Researcher: This site on a DsrE/DsrF-like family protein from Eubacteriales mixes hydrophobic side chains with hydroxyls, carboxylates and exposed backbone. How can a nanobody cover the oily parts while giving the polar groups partners to replace the water they lose?

The target sequence is MELMKVVFHINEIDKWKTVLANTNNFIKDIGKENVKVEIVANGAAVLIFATSDQNKKNIEIDEISRLSTIGVKINLCKNSLIGFDINDTTLPEYTEVVPSAITKLVKLQMEGYAYIKP

The starting nanobody is EVQLLESGGGEVQPGGSLRLSCAASGFTFRTVAWSWYRQAPGKQREWVSEIFSNGLTLYAESVKGRFTISRDNAKNTLYLQMSSLRAEDTAVYYCAKLDLTRGGYYLKHWGQGTLVTVKP

Backbone model:
Amino acid sequence: MELMKVVFHINEIDKWKTVLANTNNFIKDIGKENVKVEIVANGAAVLIFATSDQNKKNIEIDEISRLSTIGVKINLCKNSLIGFDINDTTLPEYTEVVPSAITKLVKLQMEGYAYIKP
Amino acid sequence: EVQLLESGGGEVQPGGSLRLSCAASGFTFRTVAWSWYRQAPGKQREWVSEIFSNGLTLYAESVKGRFTISRDNAKNTLYLQMSSLRAEDTAVYYCAKLDLTRGGYYLKHWGQGTLVTVKP
Repeated sequence: MELMKVVFHINEIDKWKTVLANTNNFIKDIGKENVKVEIVANGAAVLIFATSDQNKKNIEIDEISRLSTIGVKINLCKNSLIGFDINDTTLPEYTEVVPSAITKLVKLQMEGYAYIKP
Repeated sequence: EVQLLESGGGEVQPGGSLRLSCAASGFTFRTVAWSWYRQAPGKQREWVSEIFSNGLTLYAESVKGRFTISRDNAKNTLYLQMSSLRAEDTAVYYCAKLDLTRGGYYLKHWGQGTLVTVKP
């Protein structure tokens, strides 16, 4: 087996803490050299980047950024961003805006990613 | 020029209730979110609650179940219904409004604050 590949799907803002913990545990268990991890966020999950909640910004945003630096891909649904009036230019550079979360999830699964929605 | 004016503060007994209001004036191209913050003496300002343009609400864990944020778009007014008040809720409460400008920039507007005192 070459790489163990997983995509985490988040559609609620309160699920970020769980997904980030699961991502860390997976990388620790398998080793970062042996995994490919993508996170796909749609619906209210995209609000993690627009919320004024300082605790979420200080904890979860910092952790998302750190995971990005070790290769975790952060995908945000364009339709969801439009629905909440979030301008792409206000998002961190490490994020990728995808036209549709569902399409991205299907493509990743066709590429052999295991799908997990905690 | 957007201006925000809070009202409804005052003194209340522990366990009591208050409703705060925040009236906005001035032109806004598009509002992204409204928020309540509070600042107790000698402490940093902390976020309390927010409501987004689509109606989604969020609350700080310390106030969840006791505070309710709402808005009246016709009156351009934000509300915070506070119940089961505790001494720890004593603070100056500020309303904030996050707007998207026609130029694509966000602007955050702040009110002047209203004092809530929960008696010992």

Modeller: We can compare each variant with the working design, the best so far. All structures and outcomes here are computed, not measured in an assay. Numbering runs sequentially along each chain rather than by an antibody scheme, and residues are the binder's unless marked as the target's.

Researcher: E50 in CDR2 lies against target T51 and S52, hydrogen bonding to the former and to the latter's backbone. Does E50Q tend to improve or spoil binding?

Modeller: It tends to spoil predicted binding, and no reliable pose emerges. Glutamine has similar reach, so the charged carboxylate may be what matters.

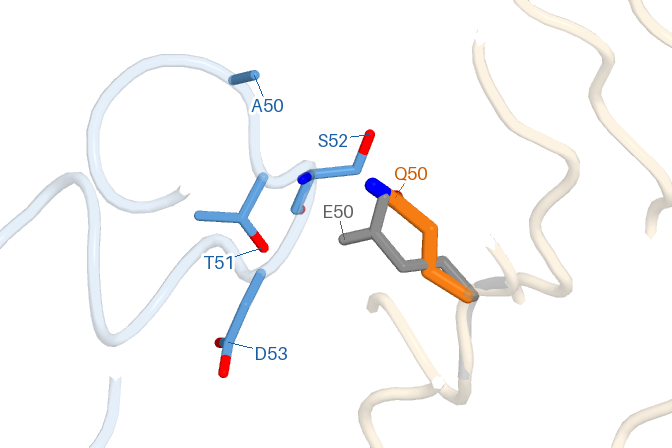
E50Q is overlaid on the earlier pose, with the old side chain gray, the new one orange, and target A50, T51, S52 and D53 blue. Here and below, any dashes link polar atoms that lie close in one sampled model; a bond that most other predictions lack is treated as absent in the text.

Researcher: E50S/L58Y shortens that glutamate and replaces a CDR2 leucine touching target I13. Is binding stronger or weaker?

Modeller: Weaker, as modelled, with the binder's placement uncertain. Serine may fall short of the glutamate's partners, but either change could be responsible.

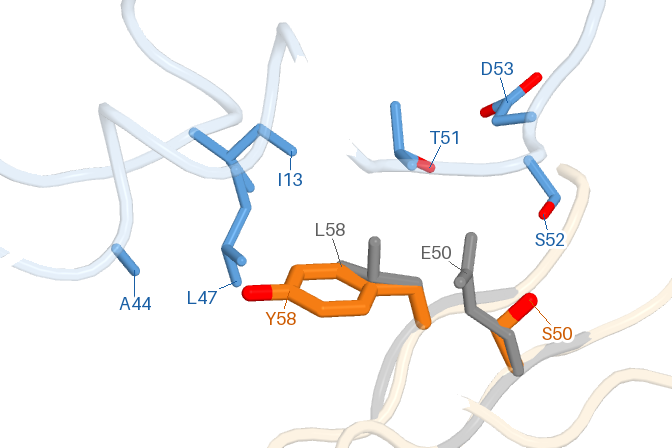
E50S/L58Y is overlaid on the earlier pose near target I13, T51 and S52.

Researcher: What is the expected effect of E50Y, at that same contact with target T51 and S52?

Modeller: It is expected to diminish binding, and the pose is unresolved. A bulky phenol is probably a poor substitute for a carboxylate that can accept several hydrogen bonds.

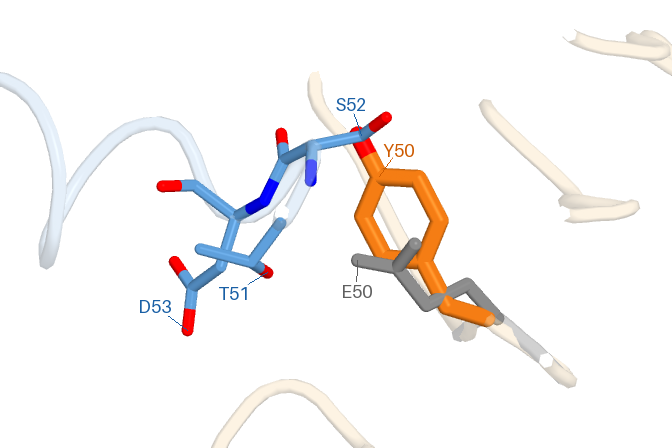
E50Y is overlaid on the earlier pose beside target T51, S52 and D53.

Researcher: In CDR2, S53 hydrogen bonds to target D85, and L56 rests on target L47. Does S53D/L56R sacrifice binding strength?

Modeller: Yes, predicted strength is sacrificed, with no dependable pose. Aspartate could repel target D85 and arginine may suit the oily patch poorly, though this trial cannot separate them.

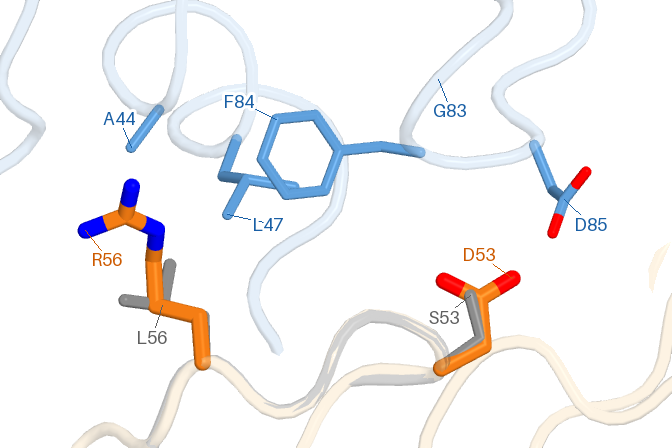
S53D/L56R is overlaid on the earlier pose near target L47, F84 and D85.

Researcher: V32 in CDR1 grazes target F84 and D85, while N54 in CDR2 leans on that phenylalanine. Would you expect V32W/N54W to help engagement?

Modeller: No, it should hinder engagement. The complex has no clear arrangement, perhaps because one or both tryptophans crowd the surface.

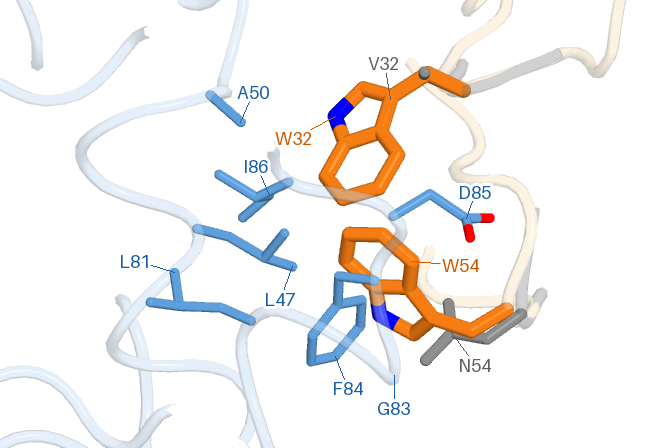
V32W/N54W is overlaid on the earlier pose around target G83, F84 and D85.

Researcher: Does L56Y, replacing the leucine on target L47, tend to improve or spoil binding?

Modeller: It improves predicted binding greatly and becomes the working design. Y56 spans target A44, L47 and F84, so its ring probably covers this hydrophobic patch more fully. Nearby, N54 gains a hydrogen bond to the backbone of target G83, while F52 loses its packing against target T51.

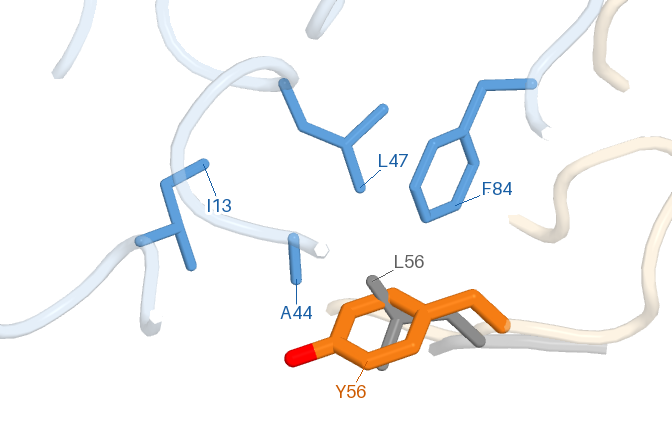
L56Y is shown with target I13, A44, L47 and F84.

Researcher: W34 in CDR1 has no persistent target contact, and K108 in CDR3 hydrogen bonds to target S52. Is W34M/K108L stronger or weaker?

Modeller: Stronger, by prediction, and both changes carry forward. M34 also lacks a steady contact, and L108 only brushes target S52. The pose shifts, however: framework Y37 and W47 gain hydrogen bonds to that serine, while R30 loses its salt bridge to target D85 and G104 its backbone hydrogen bond to target N87. Reseating may explain the gain, but neither change can be credited alone.

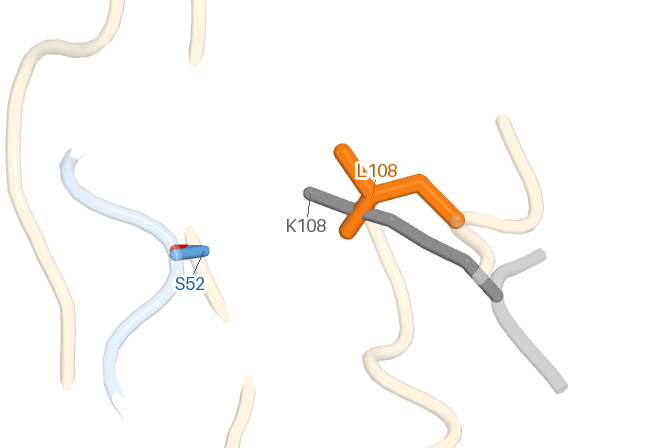
K108L is shown beside target S52, with the old binder overlaid on the new pose.

Researcher: E50 now hydrogen bonds to both target T51 and S52, including the serine's backbone. What is the expected effect of E50N?

Modeller: It is expected to diminish binding sharply, leaving no trustworthy pose. As with the earlier replacements, this hydroxyl-rich loop appears to need glutamate's combination of charge and reach.

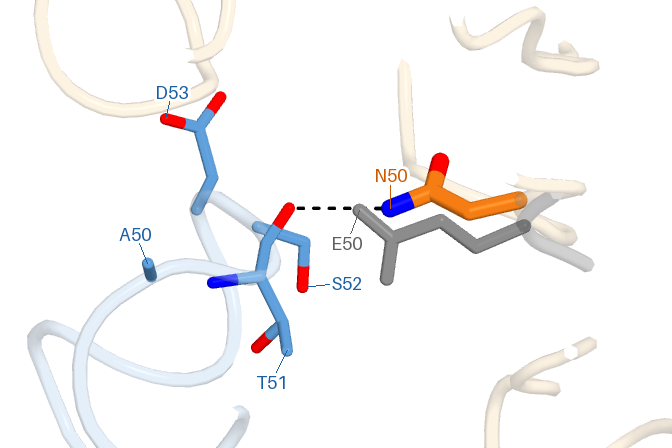
E50N is shown with target A50, T51, S52 and D53.

Researcher: F52 in CDR2 now nestles among target L47, A50, T51 and F84. Does F52I sacrifice strength?

Modeller: Yes, computed strength falls. Of those partners, isoleucine keeps only target L47, suggesting that a broad ring fills the space better. Y37 gains a hydrogen bond to target S52, but W47 loses its own, and S53 loses its bond to the backbone of target F84.

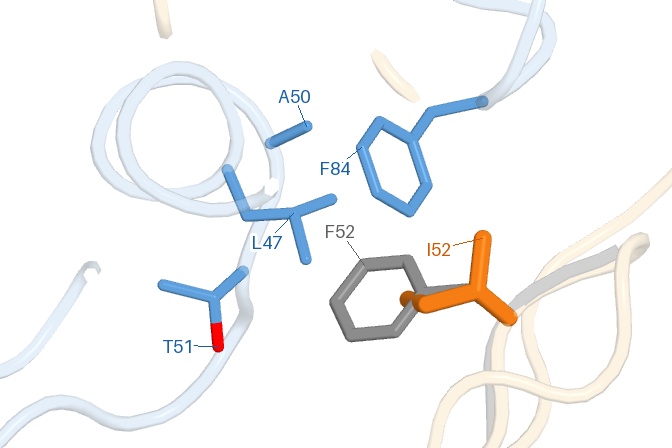
F52I is shown with target L47, A50, T51 and F84.

Researcher: Y56 covers target A44, L47 and F84, while R102 in CDR3 skims target T89 and T90. Would you expect Y56L/R102E to help?

Modeller: No, it should hinder engagement severely, and no convincing pose remains. Losing the ring is a plausible cause, given the L56Y trial, although R102E may contribute.

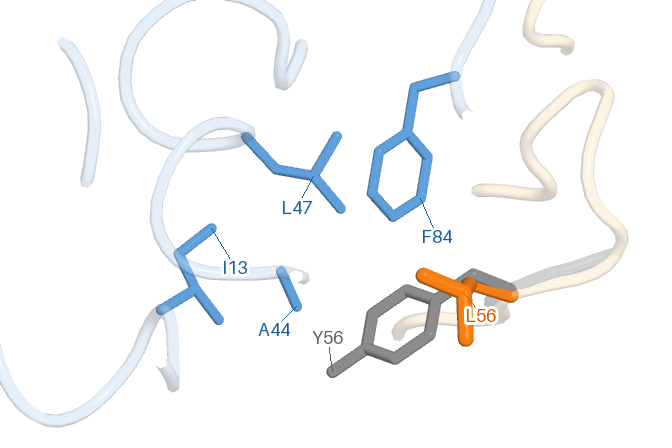
Y56L is overlaid on the earlier pose near target A44, L47 and F84.

Researcher: T31 in CDR1 hardly reaches target D85. Does T31I tend to improve or spoil binding?

Modeller: It seems to do neither in the prediction, so the working design keeps T31. Isoleucine does settle against target D85, but a hydrocarbon probably gains little from a carboxylate.

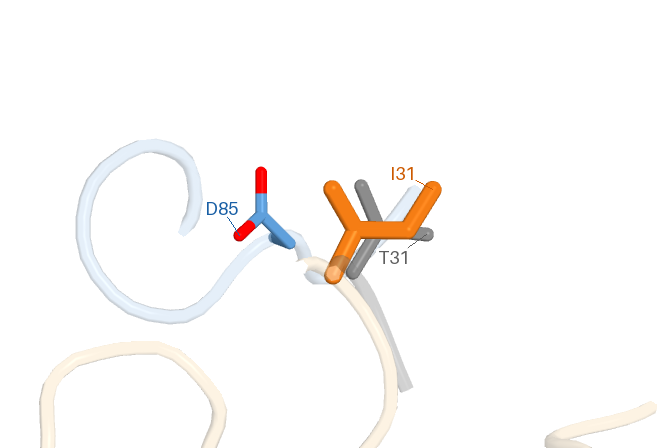
T31I is shown beside target D85.

Researcher: S53 hydrogen bonds to target D85 and the backbone of target F84. Is S53I stronger or weaker?

Modeller: Weaker, as computed. Isoleucine touches target D85 but makes neither bond, so the missing hydroxyl is the likely cost.

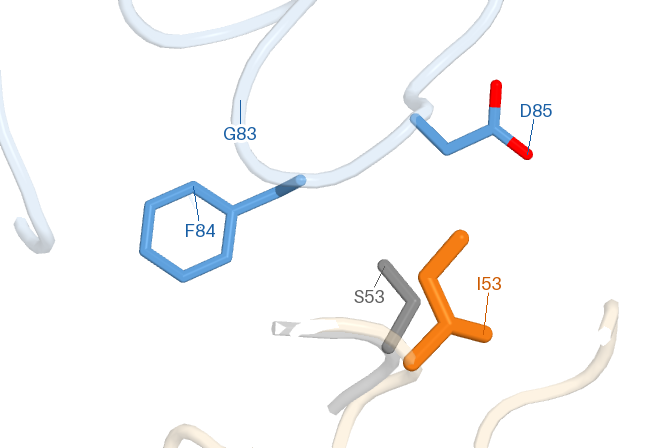
S53I is shown with target G83, F84 and D85.

Researcher: What is the expected effect of S53L, replacing that same hydrogen-bonding serine?

Modeller: It is expected to diminish binding. Leucine also lies against target D85 without either bond, and a new salt bridge from K64 to target D14 apparently cannot compensate. Again, a small polar group seems better suited here.

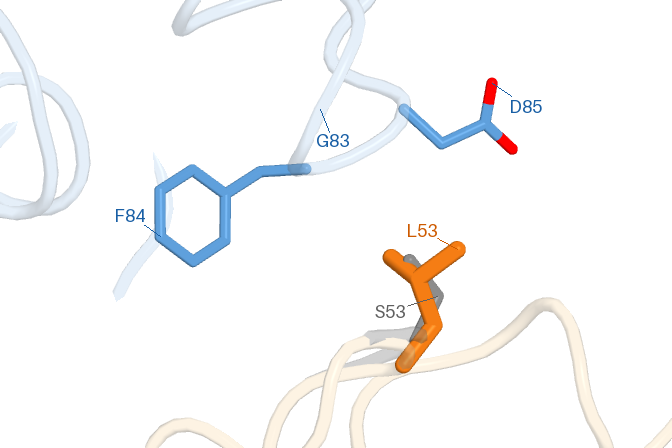
S53L is shown with target G83, F84 and D85.

Researcher: L58 contacts target I13, and L100 in CDR3 sits against target A50 and T90. Does L58D/L100K sacrifice strength?

Modeller: Yes, a great deal of predicted strength is lost, and the pose is uncertain. Burying charges where leucines sat is probably costly, though each change's share is unknown.

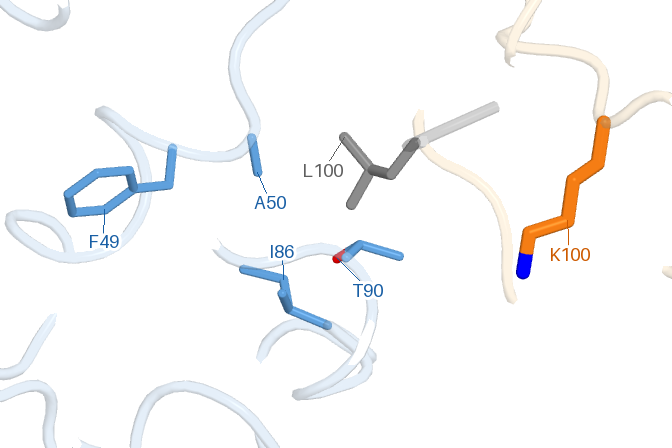
L100K is overlaid on the earlier pose near target F49, A50, I86 and T90.

Researcher: Y56H/R102L alters the ring over target A44, L47 and F84, and the arginine grazing target T89 and T90. Would you expect it to help?

Modeller: No, it should hinder engagement greatly, with no settled pose. Smaller, more polar histidine may cover the patch poorly, but R102L could also matter.

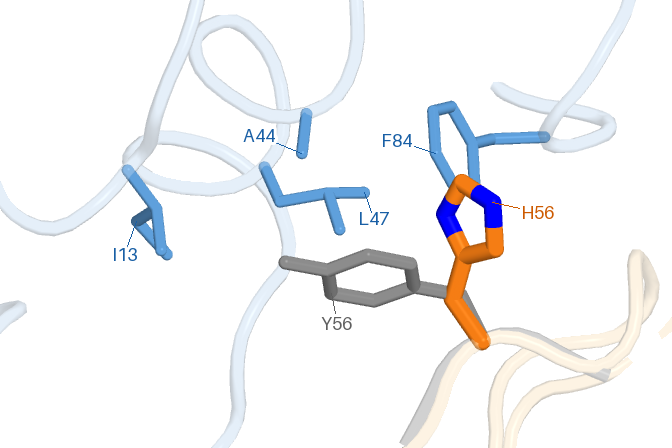
Y56H is overlaid on the earlier pose near target A44, L47 and F84.

Researcher: F52 touches target L47, A50, T51 and F84. Y106 in CDR3 rests on target S52 and K57, hydrogen bonding to that serine's backbone and to target Q54. Does F52Y/Y106F tend to improve or spoil binding?

Modeller: It tends to improve modelled binding, and both changes join the working design. Y52 stays against target L47 and F84 and hydrogen bonds to target T51. F106 keeps the packing without the old hydrogen bonds. Around target S52, the binder's S35 and Y37 gain hydrogen bonds as W47 and E50 lose packing, and L98 now meets target T51. Better polar pairing with this loop may explain the result, but neither change is isolated.

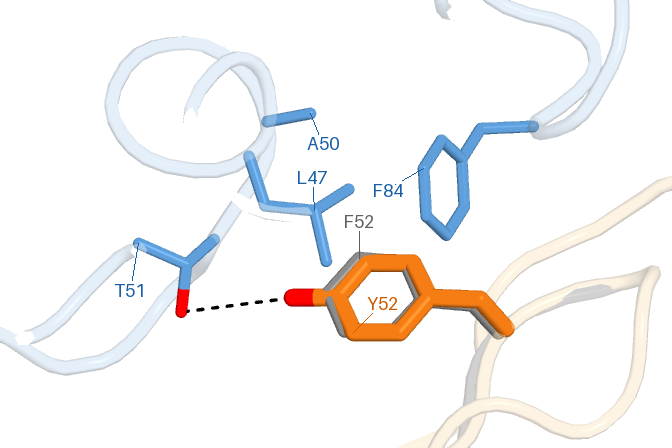
F52Y is shown with target L47, A50, T51 and F84.

Researcher: N54 lies against target G83 and F84, hydrogen bonding to the glycine's backbone, and L58 touches target I13. Is N54D/L58F stronger or weaker?

Modeller: Much weaker, by prediction, and without a reliable pose. Aspartate lacks the amide that can donate to a backbone carbonyl, and phenylalanine may crowd target I13. Either could be the cause.

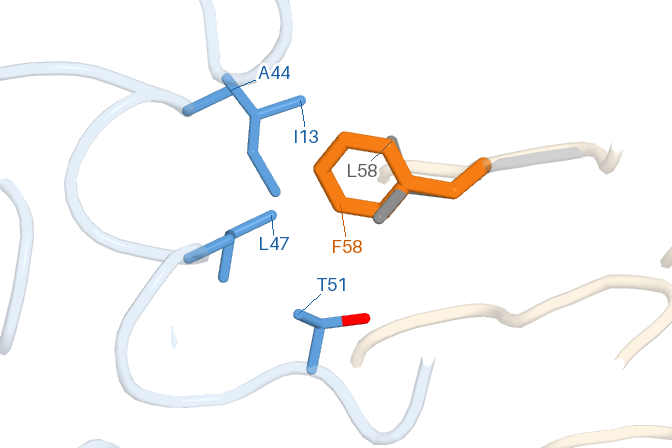
L58F is overlaid on the earlier pose near target I13, A44, L47 and T51.

Researcher: Which design ranks best overall?

Modeller: The one carrying W34M/F52Y/L56Y/Y106F/K108L. Its predicted binding is far better than the starting design's, and its interface is modelled with confidence.

Its sequence is EVQLLESGGGEVQPGGSLRLSCAASGFTFRTVAMSWYRQAPGKQREWVSEIYSNGYTLYAESVKGRFTISRDNAKNTLYLQMSSLRAEDTAVYYCAKLDLTRGGYFLLHWGQGTLVTVKP

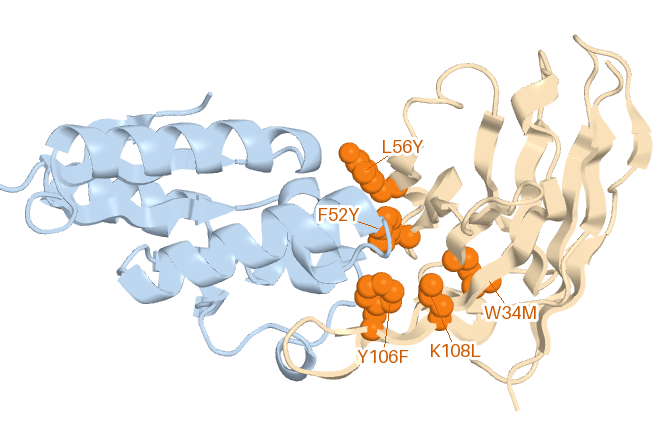
The whole final complex is shown with the target pale blue, the binder pale orange, and side chains that differ from the start as orange spheres.

Researcher: What does this target want from a binder?

Modeller: The predictions favor an interface built around CDR2. Glutamate at 50 pairs with target T51 and S52, with S35 and Y37 adding hydrogen bonds to that serine. An aromatic ring at 52 and tyrosine at 56 cover the hydrophobic patch around target L47 and F84, while serine at 53 supplies a small hydroxyl for target D85 and the neighboring backbone.

Less certainly, because the evidence comes from paired changes, they favor asparagine at 54 for the backbone of target G83, leucine at 58 against target I13, and leucine at 100 against target A50, I86 and T90. The same caution applies to the nonpolar F106 and L108 beside target S52.

They argue against replacing E50, trading the ring at 52 for a branched aliphatic side chain, or putting bulky hydrophobes at 53. The paired trials also suggest avoiding new charges at 53, 54, 56, 58 and 100, and extra bulk at 32, 54 and 58.